# Side-chain swaps in a minibinder against the arginine repressor

The target was the arginine repressor from Oscillospiraceae.

Target sequence: MKATRHAKILELIQNHTVTTQEELQTLLEGCGFYATQATISRDIRELRLVKVLSPGGLYYYTQNTAAPADTLQLSGDSVFMRSIRSVDCAGNIVVIKTHSAMASAVCEAVDNSNRPEILGTIAGENTIFVLLKTEHFADEFCNHLRELMKKNLSR

Starting binder sequence: SNYLPVFARNKRSGEIIVIRIPEELVSVEVLRKAMRLRAIIAEQPPGPGLGPEAREAHRELLAAQERVRAQ

Predicted complex (target, then binder):
Amino acid sequence: MKATRHAKILELIQNHTVTTQEELQTLLEGCGFYATQATISRDIRELRLVKVLSPGGLYYYTQNTAAPADTLQLSGDSVFMRSIRSVDCAGNIVVIKTHSAMASAVCEAVDNSNRPEILGTIAGENTIFVLLKTEHFADEFCNHLRELMKKNLSR
Amino acid sequence: SNYLPVFARNKRSGEIIVIRIPEELVSVEVLRKAMRLRAIIAEQPPGPGLGPEAREAHRELLAAQERVRAQ
Repeated sequence: MKATRHAKILELIQNHTVTTQEELQTLLEGCGFYATQATISRDIRELRLVKVLSPGGLYYYTQNTAAPADTLQLSGDSVFMRSIRSVDCAGNIVVIKTHSAMASAVCEAVDNSNRPEILGTIAGENTIFVLLKTEHFADEFCNHLRELMKKNLSR
Repeated sequence: SNYLPVFARNKRSGEIIVIRIPEELVSVEVLRKAMRLRAIIAEQPPGPGLGPEAREAHRELLAAQERVRAQ
């Protein structure tokens, strides 16, 4: 029953531009699946469905994108990571150097990671300072970025 | 084709909206427009799509992409 409902959800979002959970519920009911909004919300989470902005300005559900589960974050495969030239730390500050004029975009990606250990960021044209609460957090963040950079290089 | 994902979290619902930018169309201007759109989506009421202010920002993002494509 659950596996059959999940298969139908995937079919419906492939064949329809589904923008709301209420719309998905209605489509499922038309196919004989009577599920509560709570059940559908769990199904969406388990199937890892995300909403994507269409060119026409409507959101729609799709499956299996690279979207993070609970955070807005830097991805090892992102263009943001490819724009980073170097990462160093000094005390509780991580210094990120970028290719020409990419600092503000990378800075936004850092802000999107929603890391509570980050107190703030400042971006110049090619350099970002990330202020962390402690030197330990700065070292960990710096190492994390270096690992993501390695993943992009090994691609 | 490959996309740069820009994640916009609606502050009221917690819902994450993905703005996809074709990698070949990335530029400083396109990224700034995408970040502006993301900020507007974060503050708008939840719904099935963009509100009025976000629609204008989206048009600007699309126009910036077209300027890159024309090069």

All structures and effects on binding described here were predicted by computer, and none was measured.

## Trial 1

Pro5→Lys + Phe7→Leu, in the binder's first strand, left predicted binding about where it was. Phe7 had rested against the target's Pro68 and Leu72, whereas the smaller leucine found no lasting partner. Position 5 went from grazing the target's Phe80 to grazing its Asn64 as the binder shifted. The aromatic contact at position 7 therefore seemed dispensable, and the starting design remained the current lead.

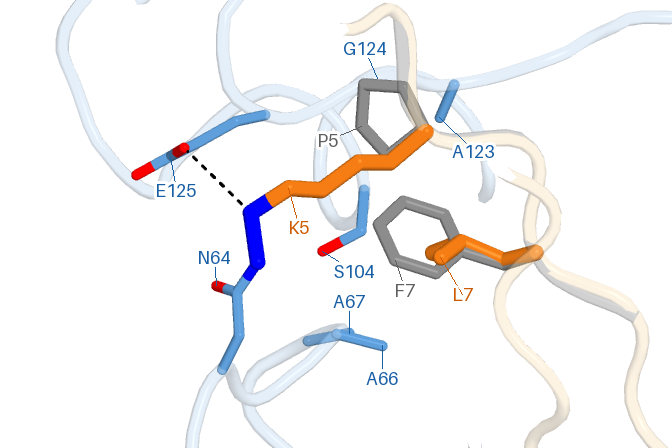
Phe7→Leu and Pro5→Lys, with the old binder laid onto the new pose: old side chains are gray, new ones orange, and target residues, including Asn64, Ala66 and Ala67, blue. These views use one predicted model apiece and draw its polar contacts as dashes; a bond that most other predictions lack is treated as absent in the text.

## Trial 2

The binder received Glu15→Gln + Ile17→Leu + Pro48→Gln, and the predicted outcome was a steep decline in binding. Glu15 had formed a salt bridge with the target's Lys51, Ile17 had lain against that lysine and the target's Tyr59, and Pro48 had shared a main-chain hydrogen bond with the same tyrosine. The variant could not be placed reliably on the target. Removing the charge opposite the lysine was one plausible cause, but the swaps could not be judged separately.

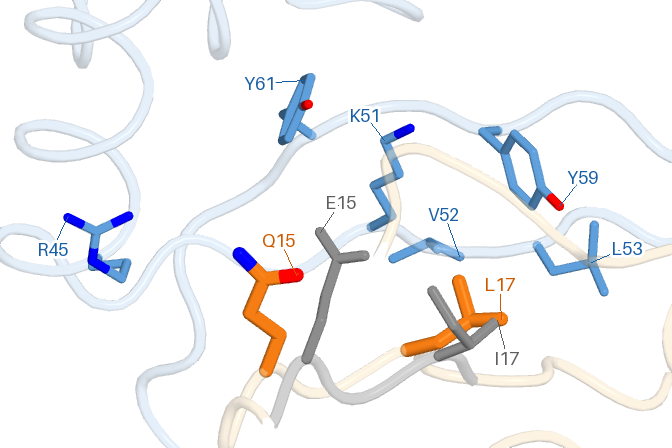
Ile17→Leu and Glu15→Gln, with target residues including Lys51, Tyr59 and Tyr61.

## Trial 3

The Ala8→Leu variant was predicted to bind far less strongly than the current lead. Ala8, in the binder's first strand, had made no consistent contact with the target, yet with leucine there no dependable complex emerged. The contacts did not explain this; perhaps the larger side chain disturbed the binder's own fold.

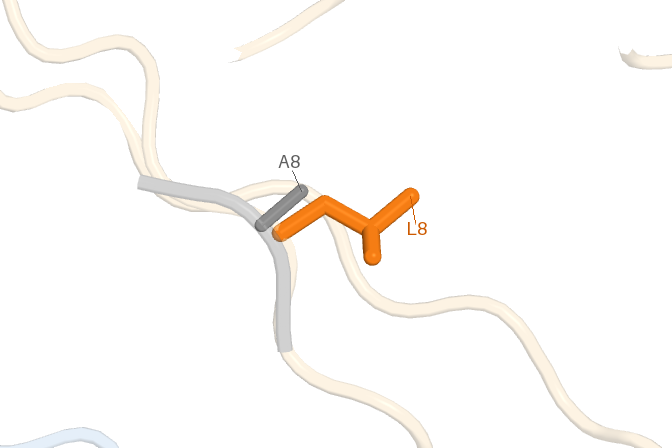
Ala8→Leu, with the variant laid onto the earlier design's pose and no target residue near enough to draw.

## Trial 4

For the Gly47→Asn + Leu50→Thr variant, the modelled interface bound about as well as before. In this binder loop, position 47 only skimmed the target with either residue. Leu50 had nestled among the target's Leu53, Gly57 and Tyr59, with a main-chain hydrogen bond to the glycine. Threonine kept that bond and most of the packing, and added a side-chain hydrogen bond to the glycine's backbone.

The binder also moved, separating its Phe7 from the target's Pro68 and breaking the salt bridge from its Arg38 to the target's Glu108. Gains and losses may have cancelled, and neither swap was kept.

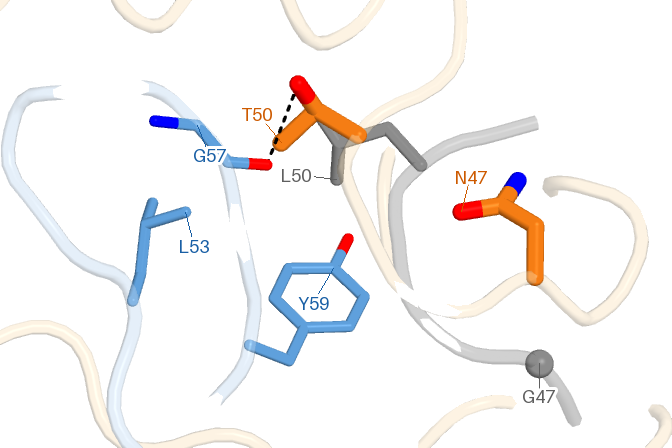
Leu50→Thr and Gly47→Asn beside the target's Leu53, Gly57 and Tyr59.

## Trial 5

Gln44→Trp + Gly49→Tyr, in the same binder loop, weakened predicted binding. Gln44 had hydrogen-bonded to the target's Tyr59, while Gly49 had lightly brushed the target from Gly57 to Tyr59. With both aromatics present, the binder's position became uncertain. Either the loss of the glutamine's bond or the bulk replacing a flexible glycine could have been responsible.

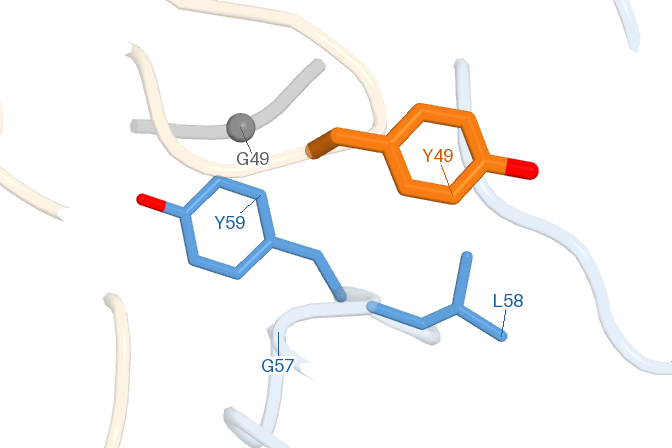
Gly49→Tyr beside the target's Gly57, Leu58 and Tyr59.

## Trial 6

Pro48→Ser was made alone, and computed binding declined. The binder's Pro48 had been bonded to the target's Tyr59 through the main chain, whereas the serine variant gave no trustworthy arrangement. Serine can offer the same backbone carbonyl, so proline's contribution was probably to hold the loop in shape. That would also fit the decline in trial 2, where glutamine replaced it alongside other swaps.

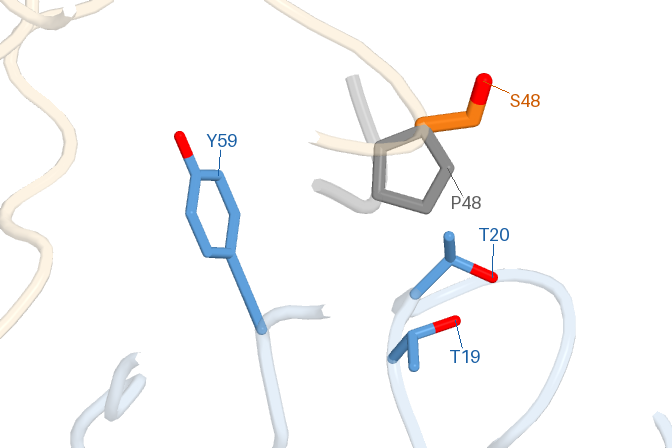
Pro48→Ser, with the variant laid onto the earlier design's pose near the target's Thr19, Thr20 and Tyr59.

## Trial 7

The Leu4→Phe + Phe7→Arg variant was predicted to bind far more strongly than the current lead. The binder's Leu4 had touched the target's Val79 and Phe80. In a shifted pose, the new phenylalanine reached the target's Gln73, Phe80, Glu108 and Ala109. At position 7, arginine gave up the packing against the target's Pro68 and Leu72 and engaged its Glu108, through both a salt bridge and a hydrogen bond from the binder's backbone.

A broader ring and a complementary charge plausibly suited this helical surface, although the trial did not separate their effects. Meanwhile, the binder's Val18 lost contact with the target's Val50 and Val52. Both swaps were carried forward in the new current lead.

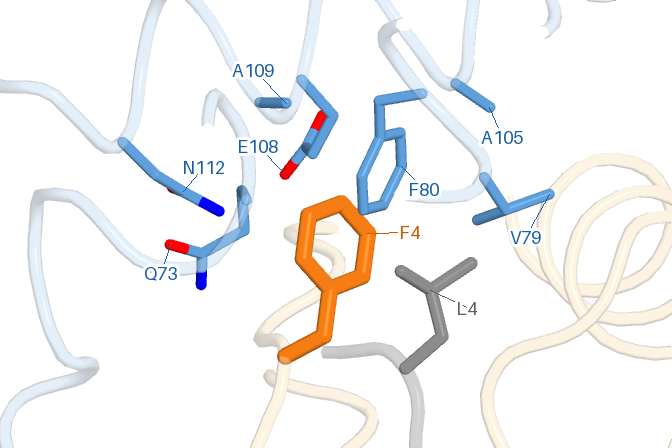
Leu4→Phe among target residues including Gln73, Phe80, Glu108 and Ala109.

## Trial 8

For the Phe4→Leu + Val18→Glu variant, the interface was predicted to bind worse. The binder moved, and its Leu4 met only the target's Leu72, abandoning the patch that the ring had covered. In the second strand, Glu18 preserved valine's main-chain hydrogen bonds to the target's Lys51 and Leu53. The contacts thus pointed to position 4 as the likelier source of the loss.

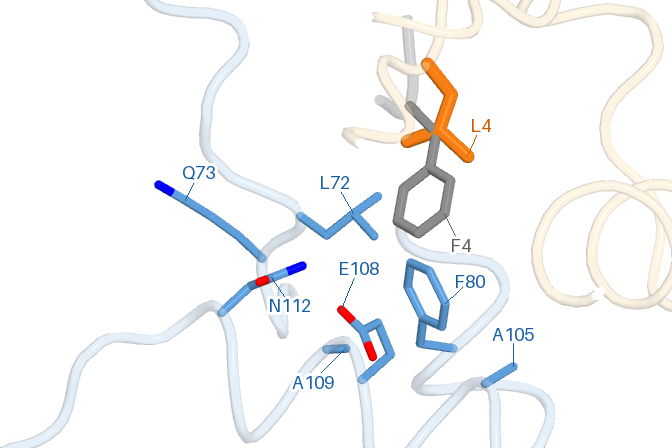
Phe4→Leu with target residues including Leu72, Gln73 and Phe80.

## Trial 9

Phe4→Leu on its own greatly weakened predicted binding. Leucine still reached the target's Phe80 but no longer its Gln73, Glu108 or Ala109. The pose changed, and renewed contact between the binder's Val18 and the target's Val52 did not make up the difference. Because the binder's Arg7 was still present, this trial isolated the value of the phenylalanine, whose flat ring apparently spanned a surface too wide for leucine.

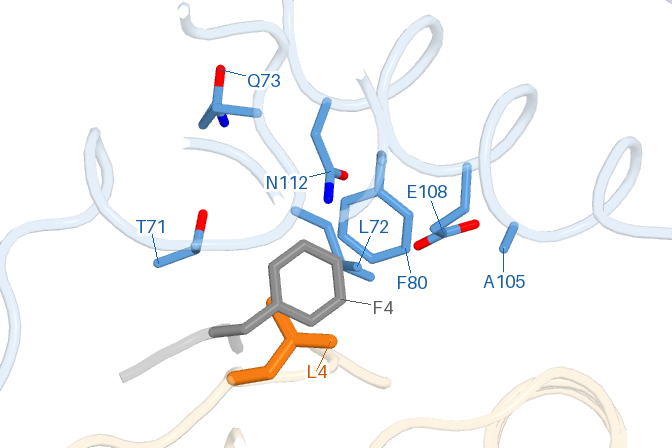
Phe4→Leu with target residues including Gln73, Phe80 and Glu108.

## Trial 10

The swaps Phe4→Leu + Ile19→Val + Val26→Leu brought a decline in predicted binding. Leu4 again retained only the target's Phe80. Val19 settled against the target's Leu53, which isoleucine had scarcely reached, and binder loop position 26 moved from the target's Phe80 to its Val79, which the binder's Leu31 now touched as well. The loss was milder than with Phe4→Leu alone, suggesting partial compensation by these hydrophobic contacts.

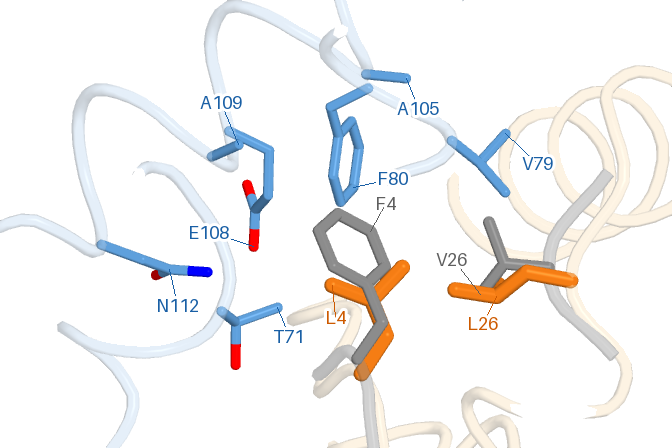
Phe4→Leu and Val26→Leu with target residues including Val79, Phe80 and Ala109.

## Trial 11

With Val18→Glu alone, the binder was predicted to bind more strongly than the current lead. The strand pairing with the target's Lys51 and Leu53 persisted, and the glutamate now also lay against the target's Val52. No salt bridge appeared for it, so the benefit may have come from the reach of its longer side chain. In trial 8, losing the binder's Phe4 had evidently masked this gain. Glu18 joined the current lead.

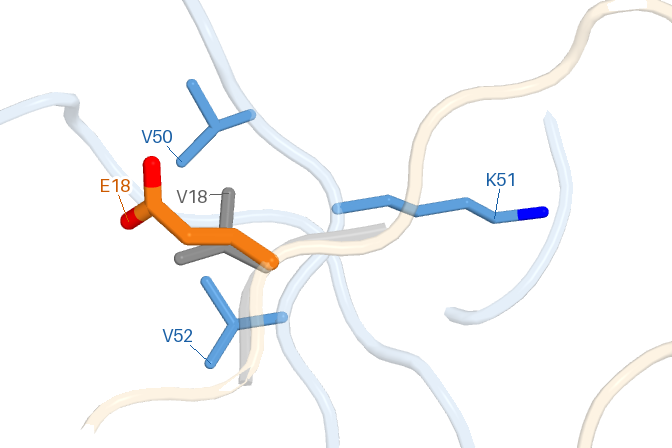
Val18→Glu beside the target's Val50, Lys51 and Val52.

## Trial 12

For the Phe4→Leu + Ser13→Ala + Arg32→Leu variant, the computed interface bound much worse. Leu4 touched the target's Thr71 and Phe80 but let go of its Glu108 and Ala109. Nearby, the binder's Pro5 came away from the target's Asn112, and the binder's Arg7 lost its backbone hydrogen bond to the target's Glu108.

In the binder's first helix, Arg32 had hydrogen-bonded to the backbone of the target's Ser100. Leucine's side chain cannot do that, and it merely grazed the target's Ala101. Position 13 had no regular partner before or after. Given trial 9, the missing ring probably accounted for much of the damage.

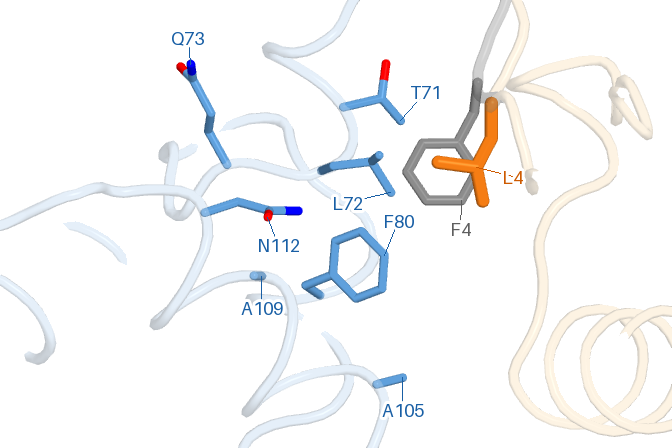
Phe4→Leu with target residues including Thr71, Phe80, Ala109 and Asn112.

## Trial 13

Arg32→Gln, in the binder's first helix, weakened predicted binding. Glutamine maintained the hydrogen bond to the backbone of the target's Ser100 and added contact with its Met102. The binder's Tyr3 and Glu23 also picked up the target's Ala66 and Ala69, respectively, while the binder's Val26 parted from the target's Phe80. These mostly added contacts did not readily explain the decline, though arginine's charge or length may have mattered. Arg32 stayed.

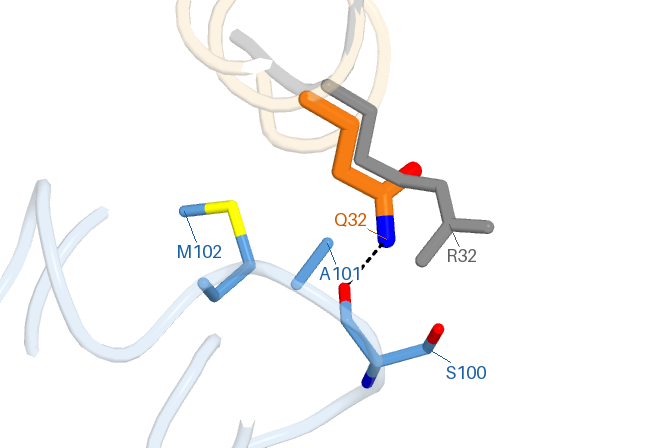
Arg32→Gln beside the target's Ser100, Ala101 and Met102.

## Trial 14

The binder was given Met35→Lys + Leu50→His + His58→Thr, and predicted binding fell sharply. Met35 had covered the target's Ser104 and Ala105, Leu50 had fitted against the target's Leu53, Gly57 and Tyr59, and His58, in the binder's second helix, had leaned on the target's Leu53 and Pro55. No convincing bound arrangement remained. Putting charged, more polar or smaller side chains at these packing sites probably cost nonpolar contact, but no single swap could be blamed.

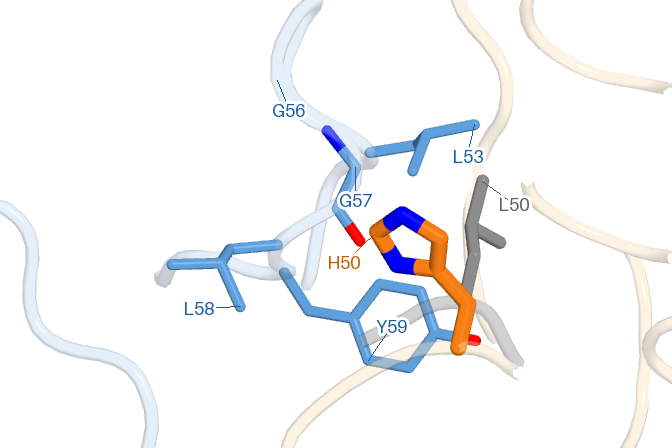
Leu50→His, with the variant laid onto the earlier design's pose near target residues including Leu53, Gly57 and Tyr59.

## Trial 15

The Arg38→Leu variant was predicted to bind far less strongly than the current lead. Arg38, in the binder's first helix, had formed a salt bridge with the target's Glu108, whereas leucine made only glancing contact with the target's Leu72. The binder repositioned, pulling its Phe4 off the target's Phe80, Glu108 and Ala109. New contacts from the binder's Arg7 to the target's Pro68, and from the binder's Glu15 to the target's Gln21 and Tyr61, did not compensate.

Arg38 seemed to help hold the pose that seated the phenylalanine. That could explain why losing its salt bridge had been tolerated in trial 4, before position 4 carried a ring.

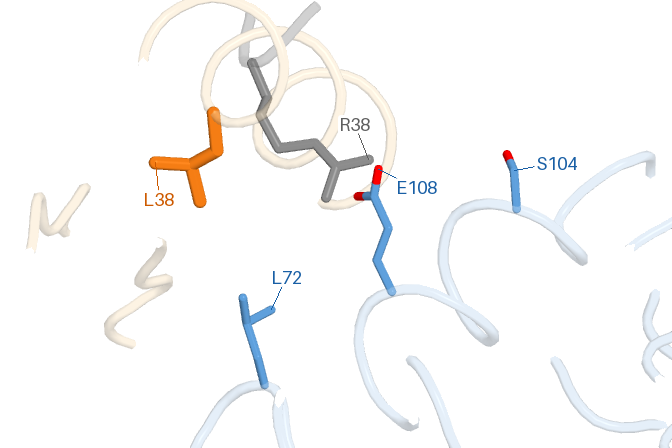
Arg38→Leu with the target's Leu72, Ser104 and Glu108.

## Trial 16

For the Asn2→Arg + Ile16→Tyr + Val26→Ile variant, the interface was predicted to bind better. The binder's Asn2 had lacked a stable partner, but arginine reached the target's Leu72, presumably using its long aliphatic stem. Position 16 only brushed the target's Lys51 with either side chain, and position 26 traded the target's Phe80 for its Val79. The added contact at position 2 was a plausible contributor, although no swap was tested alone. All three were kept.

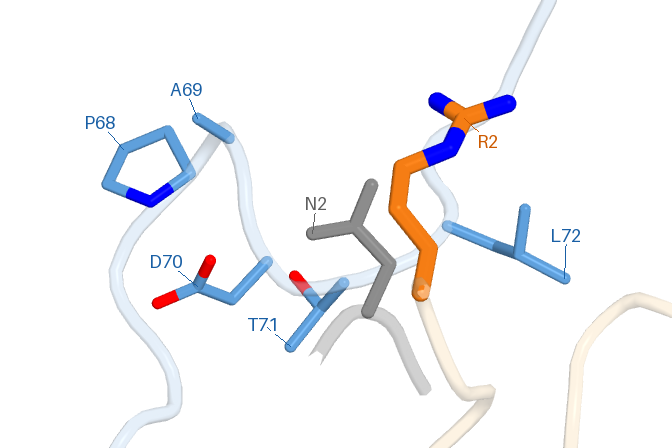
Asn2→Arg beside the target's Pro68, Ala69, Asp70, Thr71 and Leu72.

## The final design

The best design came from trial 16 and was predicted to bind far better than the starting one, with a confidently modelled interface. It carried Asn2→Arg + Leu4→Phe + Phe7→Arg + Ile16→Tyr + Val18→Glu + Val26→Ile.

Final binder sequence: SRYFPVRARNKRSGEYIEIRIPEELISVEVLRKAMRLRAIIAEQPPGPGLGPEAREAHRELLAAQERVRAQ

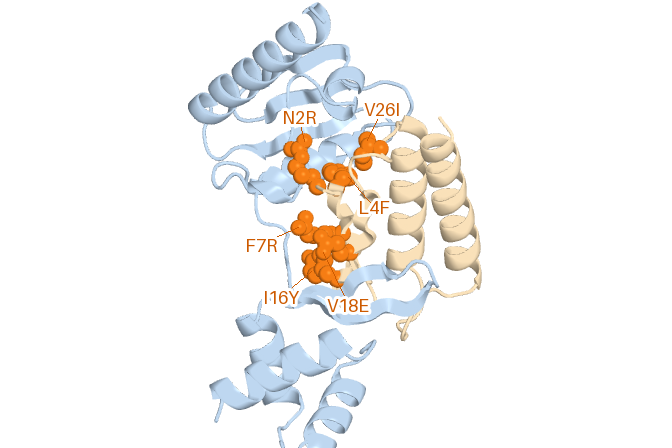
The whole final complex, with the target in pale blue, the binder in pale orange and the side chains that differ from the start as orange spheres.

## What this target wants from a binder

On the target's helical surface, the predictions favored an aromatic ring supported by arginines. The binder's Phe4 had the clearest support, ending up against the target's Leu72, Phe80, Glu108 and Ala109. Arginine was preferred at binder position 38, opposite the target's Glu108, and at position 32, by the backbone of the target's Ser100. The binder's Arg7, never tested alone, finished with hydrogen bonds to the target's Glu108 and Asn112 but without its earlier salt bridge. Nonpolar side chains at binder positions 26, 31 and 35 filled out this face.

Along the target's strands, the favored designs paired the backbone of binder position 18 with the target's Lys51 and Leu53, with glutamate preferred to valine there. They retained the binder's Glu15 and Ile17 against that lysine, and its Gln44, Pro48 and Leu50 around the target's Tyr59. Threonine appeared tolerable at position 50.

The predictions argued against returning position 4 to leucine, removing Arg32 or Arg38, replacing Pro48, or putting leucine in place of Ala8, even though that binder residue had no lasting contact with the target. Bulky aromatics at loop positions 44 and 49, and the swaps at packing positions 35, 50 and 58, were also disfavored, though they were tested only in combination.